# A minibinder on a putative isochorismatase hydrolase

The binder covered a largely helical surface of a putative isochorismatase hydrolase family protein from Burkholderiales. An alanine-rich helix crossed this surface, flanked by a loop and by a helix near the C-terminus. The structures and binding outcomes described here were all computed, and none was measured in an assay.

Target sequence: MNQILALIDVQESFRHRPYWNESRAALFLAQANALIAHCDAQHVPIVRVYHCETAADSPFNEASGHVRPLQGLMDFEPALVVKKQKHSALVGTPLLCWLRDRGITNVMIAGIRTEQCCETTTRHLSDEGFSVTFVTDATLTFDMTSPDGVPMSADEIHRRTETVLHQRFASIAHVRDLVGDTCRDTAAT

Starting binder, 63 residues: MINYSGYTKEEKEEYRFYFMIPAFLNEEQTLQLYQFLMQGKEALKEIRKFVKENGFPDYKELR

Folding the sequences together gives this model.
Amino acid sequence: MNQILALIDVQESFRHRPYWNESRAALFLAQANALIAHCDAQHVPIVRVYHCETAADSPFNEASGHVRPLQGLMDFEPALVVKKQKHSALVGTPLLCWLRDRGITNVMIAGIRTEQCCETTTRHLSDEGFSVTFVTDATLTFDMTSPDGVPMSADEIHRRTETVLHQRFASIAHVRDLVGDTCRDTAAT
Amino acid sequence: MINYSGYTKEEKEEYRFYFMIPAFLNEEQTLQLYQFLMQGKEALKEIRKFVKENGFPDYKELR
């Protein structure tokens, strides 16, 4: 299968945001690491995407020292490292050409945040003709507040994002379904 | 980032397998195992014990 994992913006920069939640992050990291370990075992290439900003006081500015792997993320050898300044990982980066040059047809999406860079990149990849697997429990988001002050939980945001992507832009997957096939298929040559 | 320095090839493969276990756990179990995984090789005995106690076979039994 001509497939890769795009690991979106899993970087220390987010730890410095006021919405950061350590319990949600730990659960995300456990799932992201399971997915990375699966990809490593199956020789599925992993693209590392970093989000970078130019504002001097931003934790997303490279000069901050926080544009580096999120602490707790499994170490892996990326097939490509991409730095972006927009929400879509395809905008202003070599990623689209790199995918096409290698005949990649399927992209798994994981990373931060579920409804922002992960969703934007998913929609963009779909518009470019790729099959996208949105690995929803390997994406991280946080509680938010609507414009009228009503809370929306991270779980509600996940469900809303899955709903709008499903059957239009992506297939929705959980890490256990991907890894389970690998673990159960140990008897195959 | 987890440091593999000082791991044998077999230990690296075993640890990679344990990183996949949380995909099959509930949130409470996931957090329990995750803290051991982050300690690395020093917690390998605790990881093996946890994995067996939660109904997963030993790494070598899955080969």
């Amino acid at each position: 299968m001509n497939q890769i994992l795009a690991l979106i913006d899993v970087q220390e920069s987010f730890r410095h945001r006021p919405y950061w939640n350590e319990s949600r992050a730990a659960l995300f990291l456990a799932q992201a690491n399971a997915l990375i370990a699966h990809c490593d075992a199956q020789h599925v290439p992993i693209v590392r995407v970093y989000h970078c900003e130019t504002a001097a006081d931003s934790p997303f500015n490279e000069a901050s020292g926080h544009v580096r792997p999120l602490q707790g993320l499994m170490d892996f050898e990326p097939a490509l490292v991409v730095k972006k300044q927009k929400h879509s990982a395809l905008v202003g980066t070599p990623l689209l050409c790199w995918l096409r040059d290698r005949g990649i047809t399927n992209v798994m999406i994981a990373g931060i945040r579920t409804e922002q860079c992960c969703e934007t990149t998913t929609r963009h990849l779909s518009d470019e003709g790729f099959s996208v697997t949105f690995v929803t429990d390997a994406t991280l988001t946080f509680d938010m507040t609507s414009p009228d002050g009503v809370p929306m939980s991270a779980d509600e945001i996940h469900r809303r994002t899955e709903t709008v992507l499903h059957q239009r832009f992506a297939s929705i997957a959980h890490v256990r379904d991907l890894v389970g096939d690998t673990c159960r298929d140990t008897a195959a040559t | 980032m987890i440091n593999y320095s000082g791991y044998t090839k077999e230990e690296k493969e075993e640890y990679r397998f344990y990183f996949m276990i949380p995909a099959f756990l509930n949130e409470e179990q996931t957090l329990q195992l995750y803290q051991f995984l982050m300690q690395g090789k020093e917690a390998l005995k605790e990881i093996r014990k946890f994995v067996k106690e939660n109904g997963f076979p030993d790494y070598k039994e899955l080969r």

The binder's first helix lay against target Ala30 to Ala41 and Val175 to Gly180, while its second met target Ala26 to Ala30 and the loop at Gly72. Each variant was built from, and compared with, the current lead, initially this starting design.

## Ile2 to Arg, Leu31 to Val, Tyr34 to Ile and Leu62 to Thr

In the binder's second helix, Leu31 rested on target Ala26 and Leu27, and Tyr34 on target Ala26, Leu29 and Ala30. Binder Ile2 grazed target Leu73 and Asp75, and Leu62 made no lasting contact. The variant was predicted to bind far worse and was discarded. It could not be placed reliably on the target. Shorter, β-branched residues may have weakened the second helix's packing, but no change was isolated.

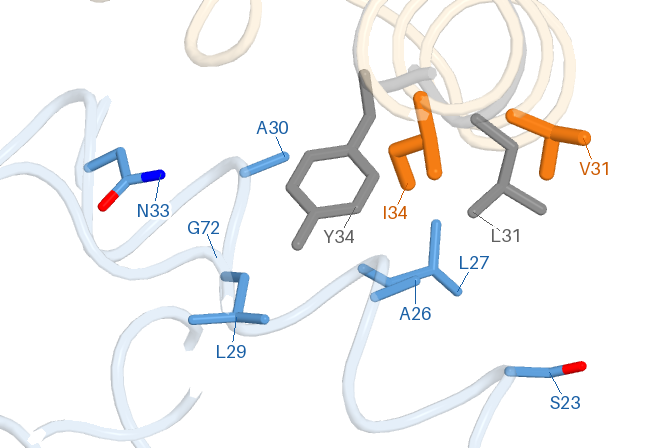
Tyr34 to Ile and Leu31 to Val near target Ala26, Leu27 and Ala30, with old side chains gray, new ones orange and target residues blue. Throughout, dashed lines are the polar contacts of just the one model drawn; the text follows the consensus of the predictions, so the two can differ.

## Met38 to Gln

Binder Met38, in the second helix, lay against target Gly72. With glutamine present, the modelled hold tightened, and this variant became the current lead. Gln38 kept the packing and added a hydrogen bond to the Gly72 backbone, although binder Met1 left target Pro69. Glycine leaves its backbone accessible, which probably suited an amide better than methionine's thioether.

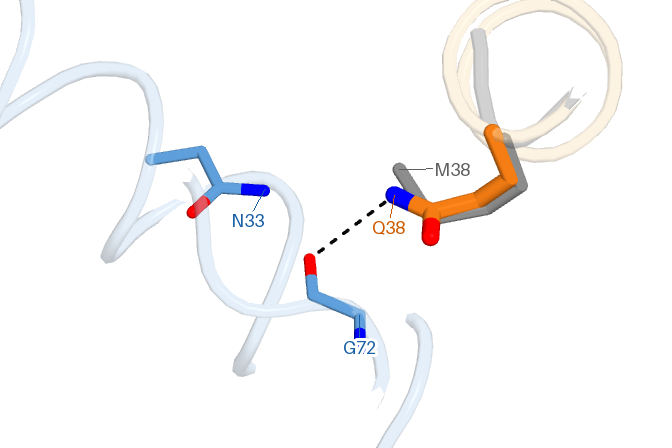
Met38 to Gln beside target Asn33 and Gly72.

## Gln38 to Leu

Binder Gln38 both touched and hydrogen-bonded to target Gly72. Leucine was expected to weaken binding, and glutamine stayed. Leu38 still packed there, but its side chain could not form the bond. Binder Tyr34 gained one to the same residue's backbone, apparently without making up the loss.

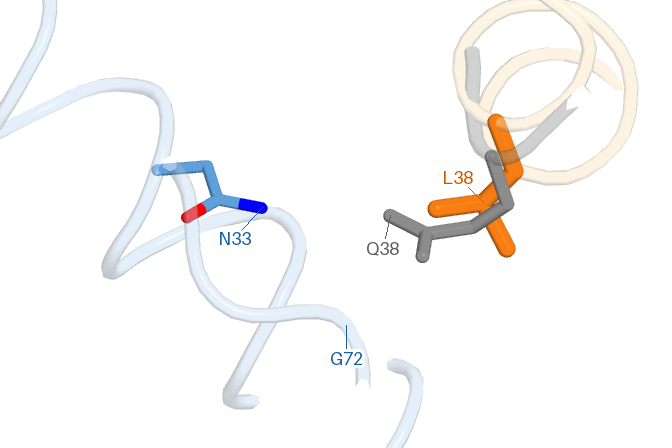
Gln38 to Leu beside target Asn33 and Gly72.

## Ile2 to Val

In the current lead, Ile2 of the binder's N-terminal loop touched target Asp40 and Met74, its backbone hydrogen-bonding to Asp40. The predicted comparison was roughly a tie, so isoleucine remained. Val2 only brushed target Leu73 and Asp75, suggesting that the earlier contacts contributed little.

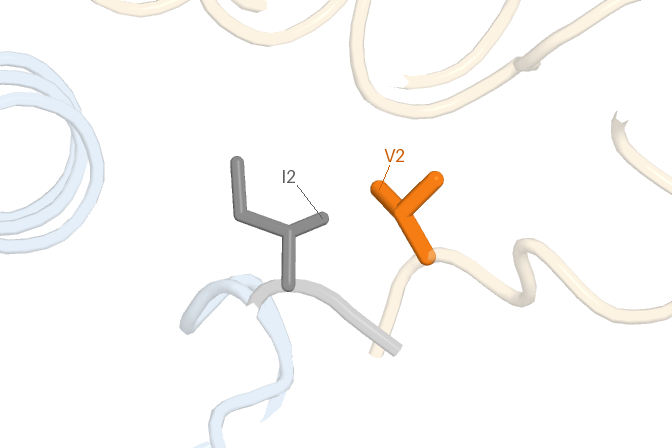
Ile2 to Val, with the old binder laid onto the new pose and no target residue close enough to draw.

## Arg16 to Met, Phe19 to Tyr, Phe24 to Ala and Leu62 to Trp

Binder Arg16 formed a salt bridge with target Asp40 and lay over Ala37 and Ala41. Further along the first helix, Phe19 met target Asn33 and Met74, and Phe24 covered target Arg176, Val179, Gly180 and Cys183. Binder Leu62 grazed target Thr182. Computed binding was far weaker than in the current lead, which was retained. No dependable pose emerged. Losing the salt bridge or the ring at position 24 could have been responsible, though neither was tested alone.

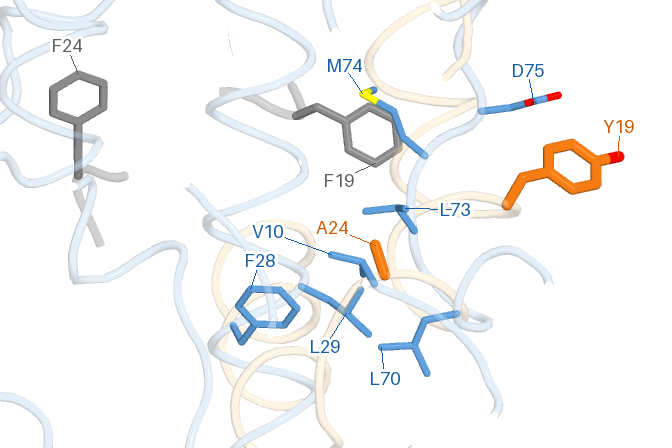
Phe24 to Ala and Phe19 to Tyr, with the variant laid onto the earlier design's pose, near target Leu73, Met74 and Asp75.

## Asn3 to Lys, Phe19 to Ala, Ala23 to Leu and Phe36 to Leu

Binder Ala23 sat against target Val175 and Arg176, and Phe19 against target Asn33 and Met74. Binder Asn3 skimmed target Asp75, while Phe36 had no consistent partner. This variant was predicted to bind much worse and was dropped. Its placement was uncertain. Leucine may have crowded the space that alanine filled, or removing the ring at position 19 may have left a gap.

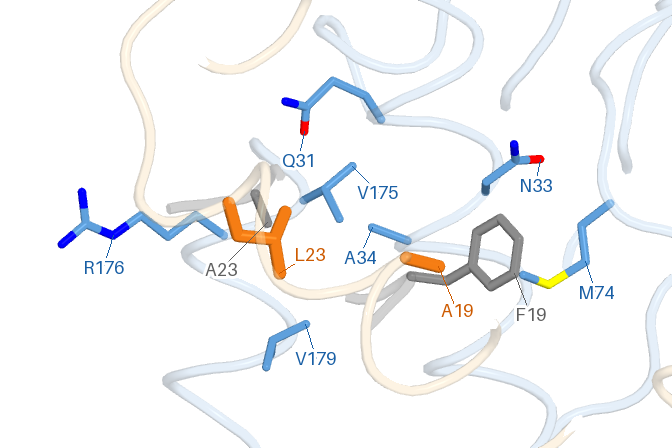
Ala23 to Leu and Phe19 to Ala near target Asn33, Met74, Val175 and Arg176.

## Phe17 to Arg

Phe17, in the binder's first helix, touched target Cys183. With arginine there, the predicted hold loosened sharply, and the change was rejected. Arg17 found no stable partner, and binder Met20 and Phe24 lost target Thr182 and Cys183, respectively. A flexible, charged side chain may have disturbed the neighbouring packing, though these peripheral losses hardly explained so large a decline.

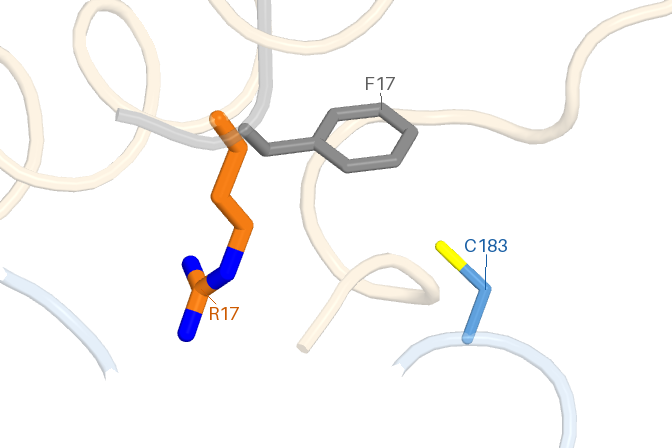
Phe17 to Arg beside target Cys183.

## Met1 to Arg, Arg16 to Phe, Phe17 to Trp and Met20 to Trp

Binder Met20 nestled among target Ala34, Ala37, His38, Val179 and Thr182. Binder Arg16 paired with target Asp40, which Met1 grazed, and Phe17 touched target Cys183. Together the changes were expected to weaken binding greatly, and none was kept.

Phe16 met target Ala37 and Met74 without a salt bridge. Trp20 lost target Val179 while reaching Ala41, Cys183 and Thr186. Trp17 moved to target Ala187, Arg1 brushed target Asp75, and binder Ala23 lost target Val175. The bulky rings may have unseated the first helix.

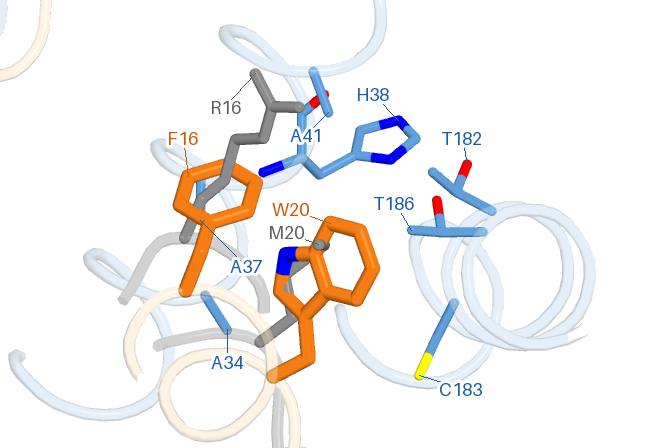
Met20 to Trp and Arg16 to Phe near target Ala34, Ala37, His38 and Ala41.

## Asn3 to His, Phe19 to Gln, Ala23 to Ile and Glu27 to Lys

Glu27, in the binder's second helix, lay on target Leu27. Binder Asn3 skimmed target Asp75, Phe19 met target Asn33 and Met74, and Ala23 met target Val175 and Arg176. The prediction gave the current lead a large advantage, and it stood. The variant had no reliable pose. Crowding at position 23 was again plausible, but inseparable from the lost ring and the reversed charge.

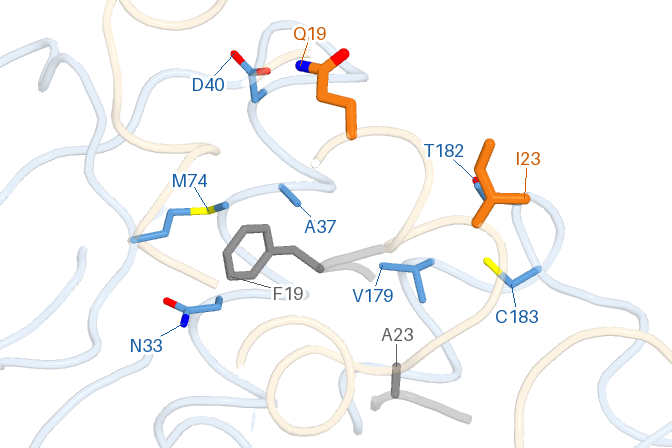
Ala23 to Ile and Phe19 to Gln, with the variant laid onto the earlier design's pose, near target Asn33, Met74 and Val179.

## Arg16 to Gly, Pro22 to Gly, Ala23 to Phe and Gln38 to Arg

Binder Pro22 rested on target Ala30, with a backbone hydrogen bond to target Gln31. Binder Arg16, Ala23 and Gln38 engaged target Asp40, Val175 and Gly72, respectively. Modelled binding was far weaker than in the current lead, so the variant was set aside. No trustworthy arrangement was found. The glycines may have loosened the first helix, and the lost salt bridge or bulky Phe23 may also have mattered.

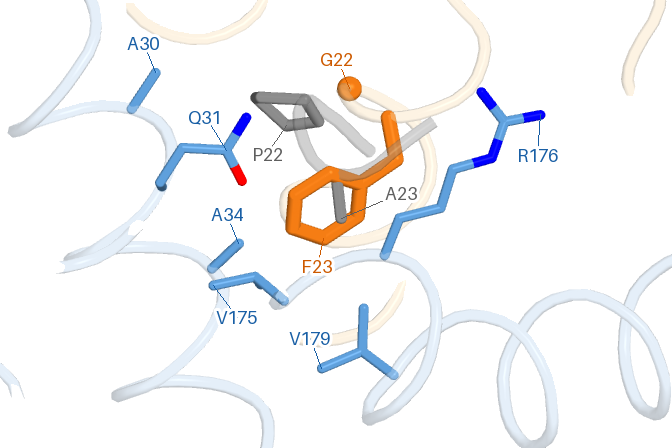
Ala23 to Phe and Pro22 to Gly near target Ala30, Gln31, Val175 and Arg176.

## Phe17 to His, Pro22 to Val, Gln38 to Tyr and Leu62 to Ile

Binder Phe17 touched target Cys183, Pro22 and Gln38 hydrogen-bonded to target Gln31 and Gly72, and Leu62 grazed target Thr182. The variant was predicted to bind worse and was not adopted.

Val22 kept target Ala30 and Tyr38 barely reached target Gly72, but both hydrogen bonds vanished, a plausible cost. His17 had no steady partner. Binder Leu31 and Tyr34 lost target Ala26, and Phe24 lost target Cys183. New contacts from Ile62 to target Thr186 and from Tyr34 to target Asn33 evidently did not compensate.

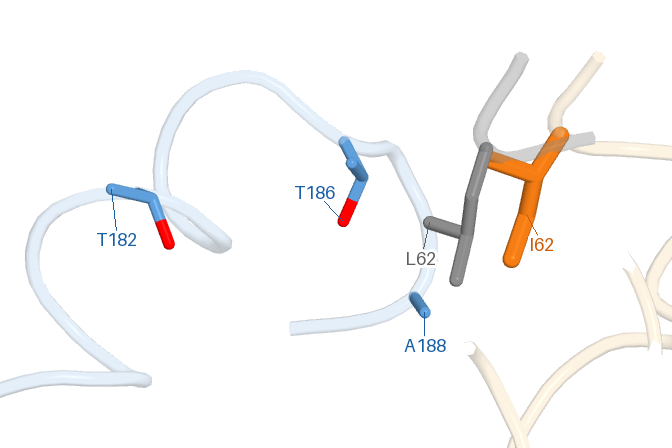
Leu62 to Ile near target Thr182, Thr186 and Ala188.

## Phe24 to Tyr

Binder Phe24 covered target Arg176, Val179, Gly180 and Cys183. With tyrosine present, the predicted hold was about the same, and phenylalanine stayed. Tyr24 kept most of the packing and hydrogen-bonded to the backbones of target Gly180 and Cys183. Binder Met20 lost target Val179, while Met1 regained target Pro69. The gains and losses may have cancelled.

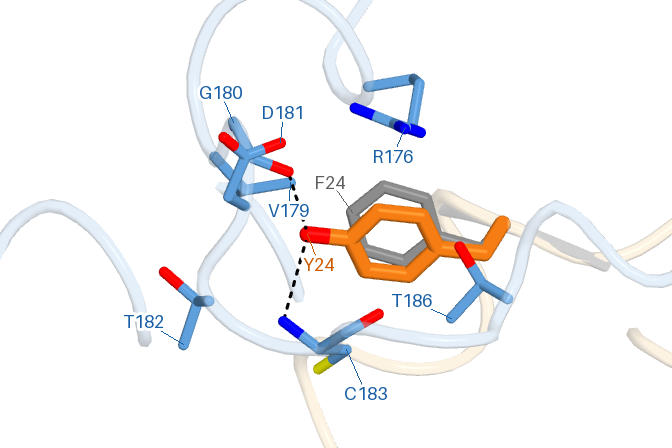
Phe24 to Tyr near target Arg176, Val179, Gly180 and Cys183.

## Met1 to Leu

The binder's terminal Met1 only grazed target Asp40. Leucine was expected to weaken binding and was not retained. Leu1 brushed target Asp40, Asp75, Phe76 and Glu77, and binder Leu62 gained target Thr186. These marginal contacts did not explain the decline.

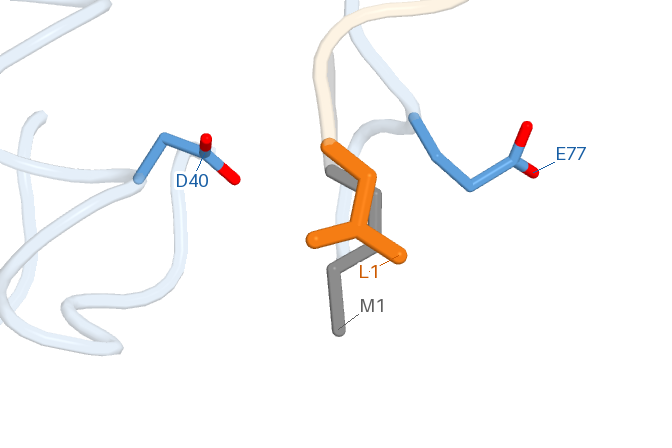
Met1 to Leu near target Asp40 and Glu77.

## Met1 to Phe, Pro22 to Val, Thr30 to Ile and Asn54 to Gly

Binder Thr30 lay on target Leu27, and Pro22 engaged target Ala30 and Gln31. Binder Met1 and the third helix's Asn54 skimmed target Asp40 and Ala188, respectively. The computed advantage went heavily to the current lead, which was kept. The variant could not be positioned with confidence. Val22 had appeared in another weakened variant, hinting that proline mattered without establishing it.

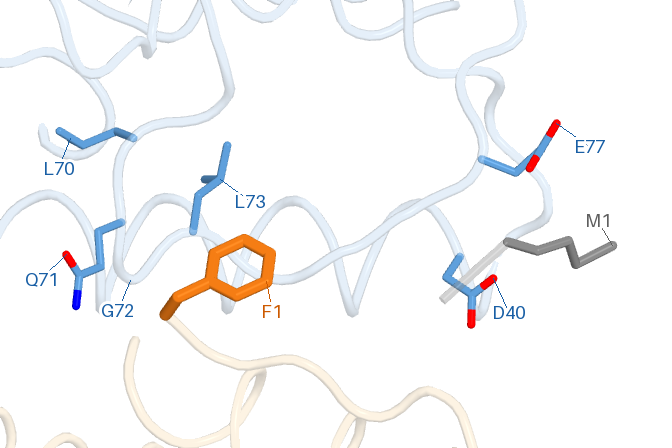
Met1 to Phe, with the variant laid onto the earlier design's pose, near target Asp40, Leu73 and Glu77.

## Phe19 to Tyr

Binder Phe19 packed against target Asn33 and Met74. Predicted binding was about as strong as in the current lead, which remained in place. Tyr19 kept both partners, while binder Met1 settled on target Asp40 and His43, and Ile2 on target Ala37. The hydroxyl seemed tolerated, making it an unlikely sole cause of the decline when it had accompanied Met16, Ala24 and Trp62.

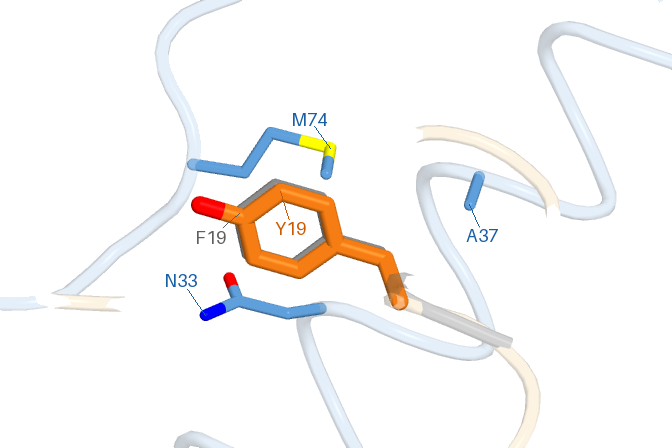
Phe19 to Tyr near target Asn33, Ala37 and Met74.

## Phe19 to His

The same binder ring, against target Asn33 and Met74, was replaced with a smaller, more polar one. The variant was predicted to bind about as well, and phenylalanine stayed. His19 retained only target Met74, suggesting that a ring against this methionine sufficed.

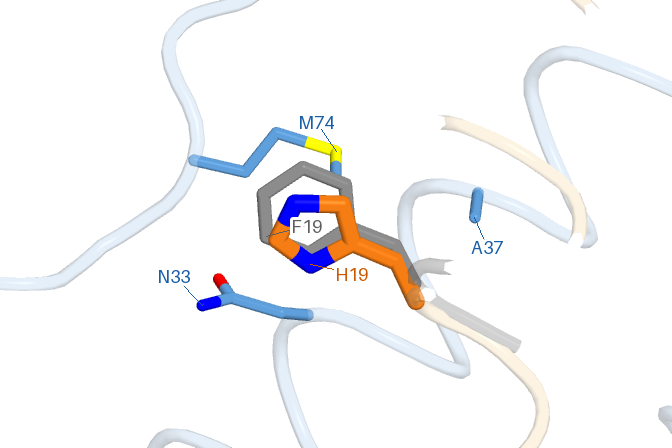
Phe19 to His near target Asn33, Ala37 and Met74.

## Ile2 to Leu, Phe17 to Tyr, Glu27 to Pro and Lys60 to Glu

Binder Ile2 engaged target Asp40 and Met74, Phe17 touched target Cys183, and Glu27 lay on target Leu27. Binder Lys60 had no regular partner. With these changes the modelled hold tightened, and the variant became the current lead.

Pro27 kept target Leu27, whereas Leu2, Tyr17 and Glu60 made no steady contact. Binder Tyr4 and Ser5 gained hydrogen bonds to target Asp40 and Asp75, respectively. A repositioned N-terminal loop or a proline stiffening the start of the second helix may have helped, but no single change could be credited. The Cys183 contact was evidently dispensable, so its loss alone was unlikely to explain the Arg17 result.

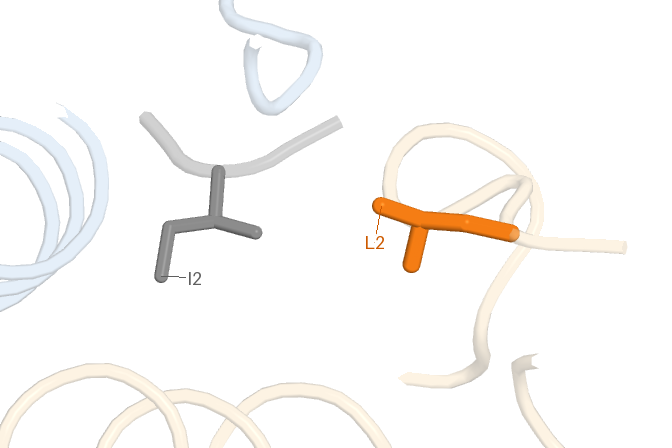
Ile2 to Leu, with the old binder laid onto the new pose and no target residue close enough to draw.

## Tyr34 to Thr

Binder Tyr34 spread over target Ala26, Leu29 and Ala30. Threonine was expected to weaken binding, and tyrosine was retained. Thr34 scarcely reached target Ala30. The hydrogen bonds from binder Tyr4 and Ser5 also disappeared, and Phe19 left target Asn33. A short side chain probably could not cover this flat, nonpolar patch.

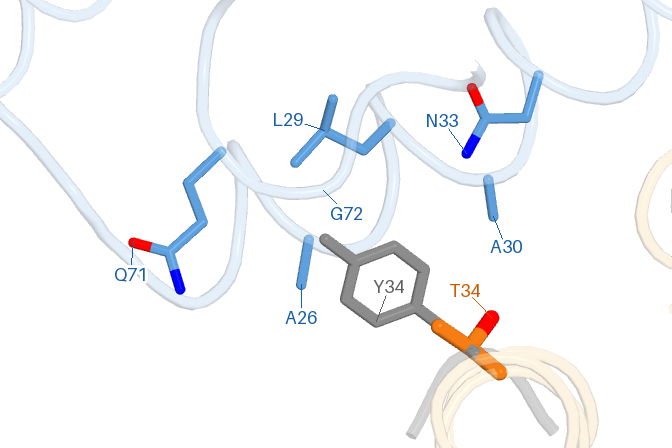
Tyr34 to Thr near target Ala26, Leu29 and Ala30.

## The final design and the target's preferences

The best design carried Met38 to Gln together with Ile2 to Leu, Phe17 to Tyr, Glu27 to Pro and Lys60 to Glu. It was predicted to bind far better than the starting design, with a confidently modelled interface.

Final binder: MLNYSGYTKEEKEEYRYYFMIPAFLNPEQTLQLYQFLQQGKEALKEIRKFVKENGFPDYEELR

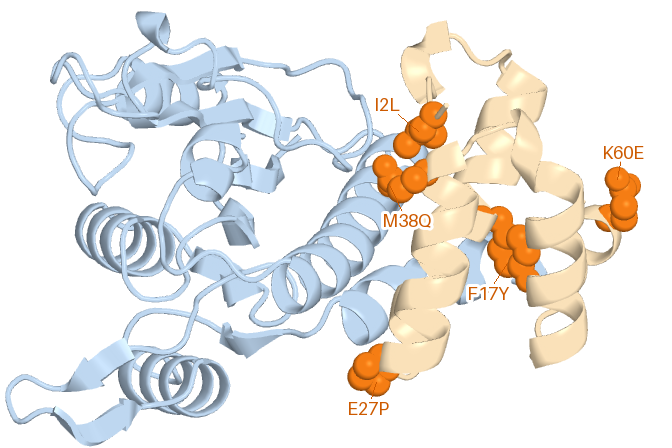
The final complex, with the target pale blue, the binder pale orange and side chains that differ from the start as orange spheres.

The clearest predicted preferences were in the binder's second helix: glutamine at position 38, hydrogen-bonding to the backbone of target Gly72, and a broad ring at 34 over target Ala26, Leu29 and Ala30. Binder Pro27, Thr30 and Leu31 clustered on target Leu27, while the hydroxyl-bearing Tyr4 and Ser5 paired with target Asp40 and Asp75.

In the first helix, the predictions accepted phenylalanine, tyrosine or histidine at 19 against target Met74, and phenylalanine or tyrosine at 24 over target Arg176 and Val179. They also favored keeping Arg16 for target Asp40, flexible Met20 among the target's alanines, Pro22 at target Ala30 and Gln31, and small Ala23 against target Val175, although these were only ever changed in combination.

The predictions argued against arginine at binder position 17, leucine at 1 or 38, and threonine at 34, and more tentatively against added bulk at 20 or 23.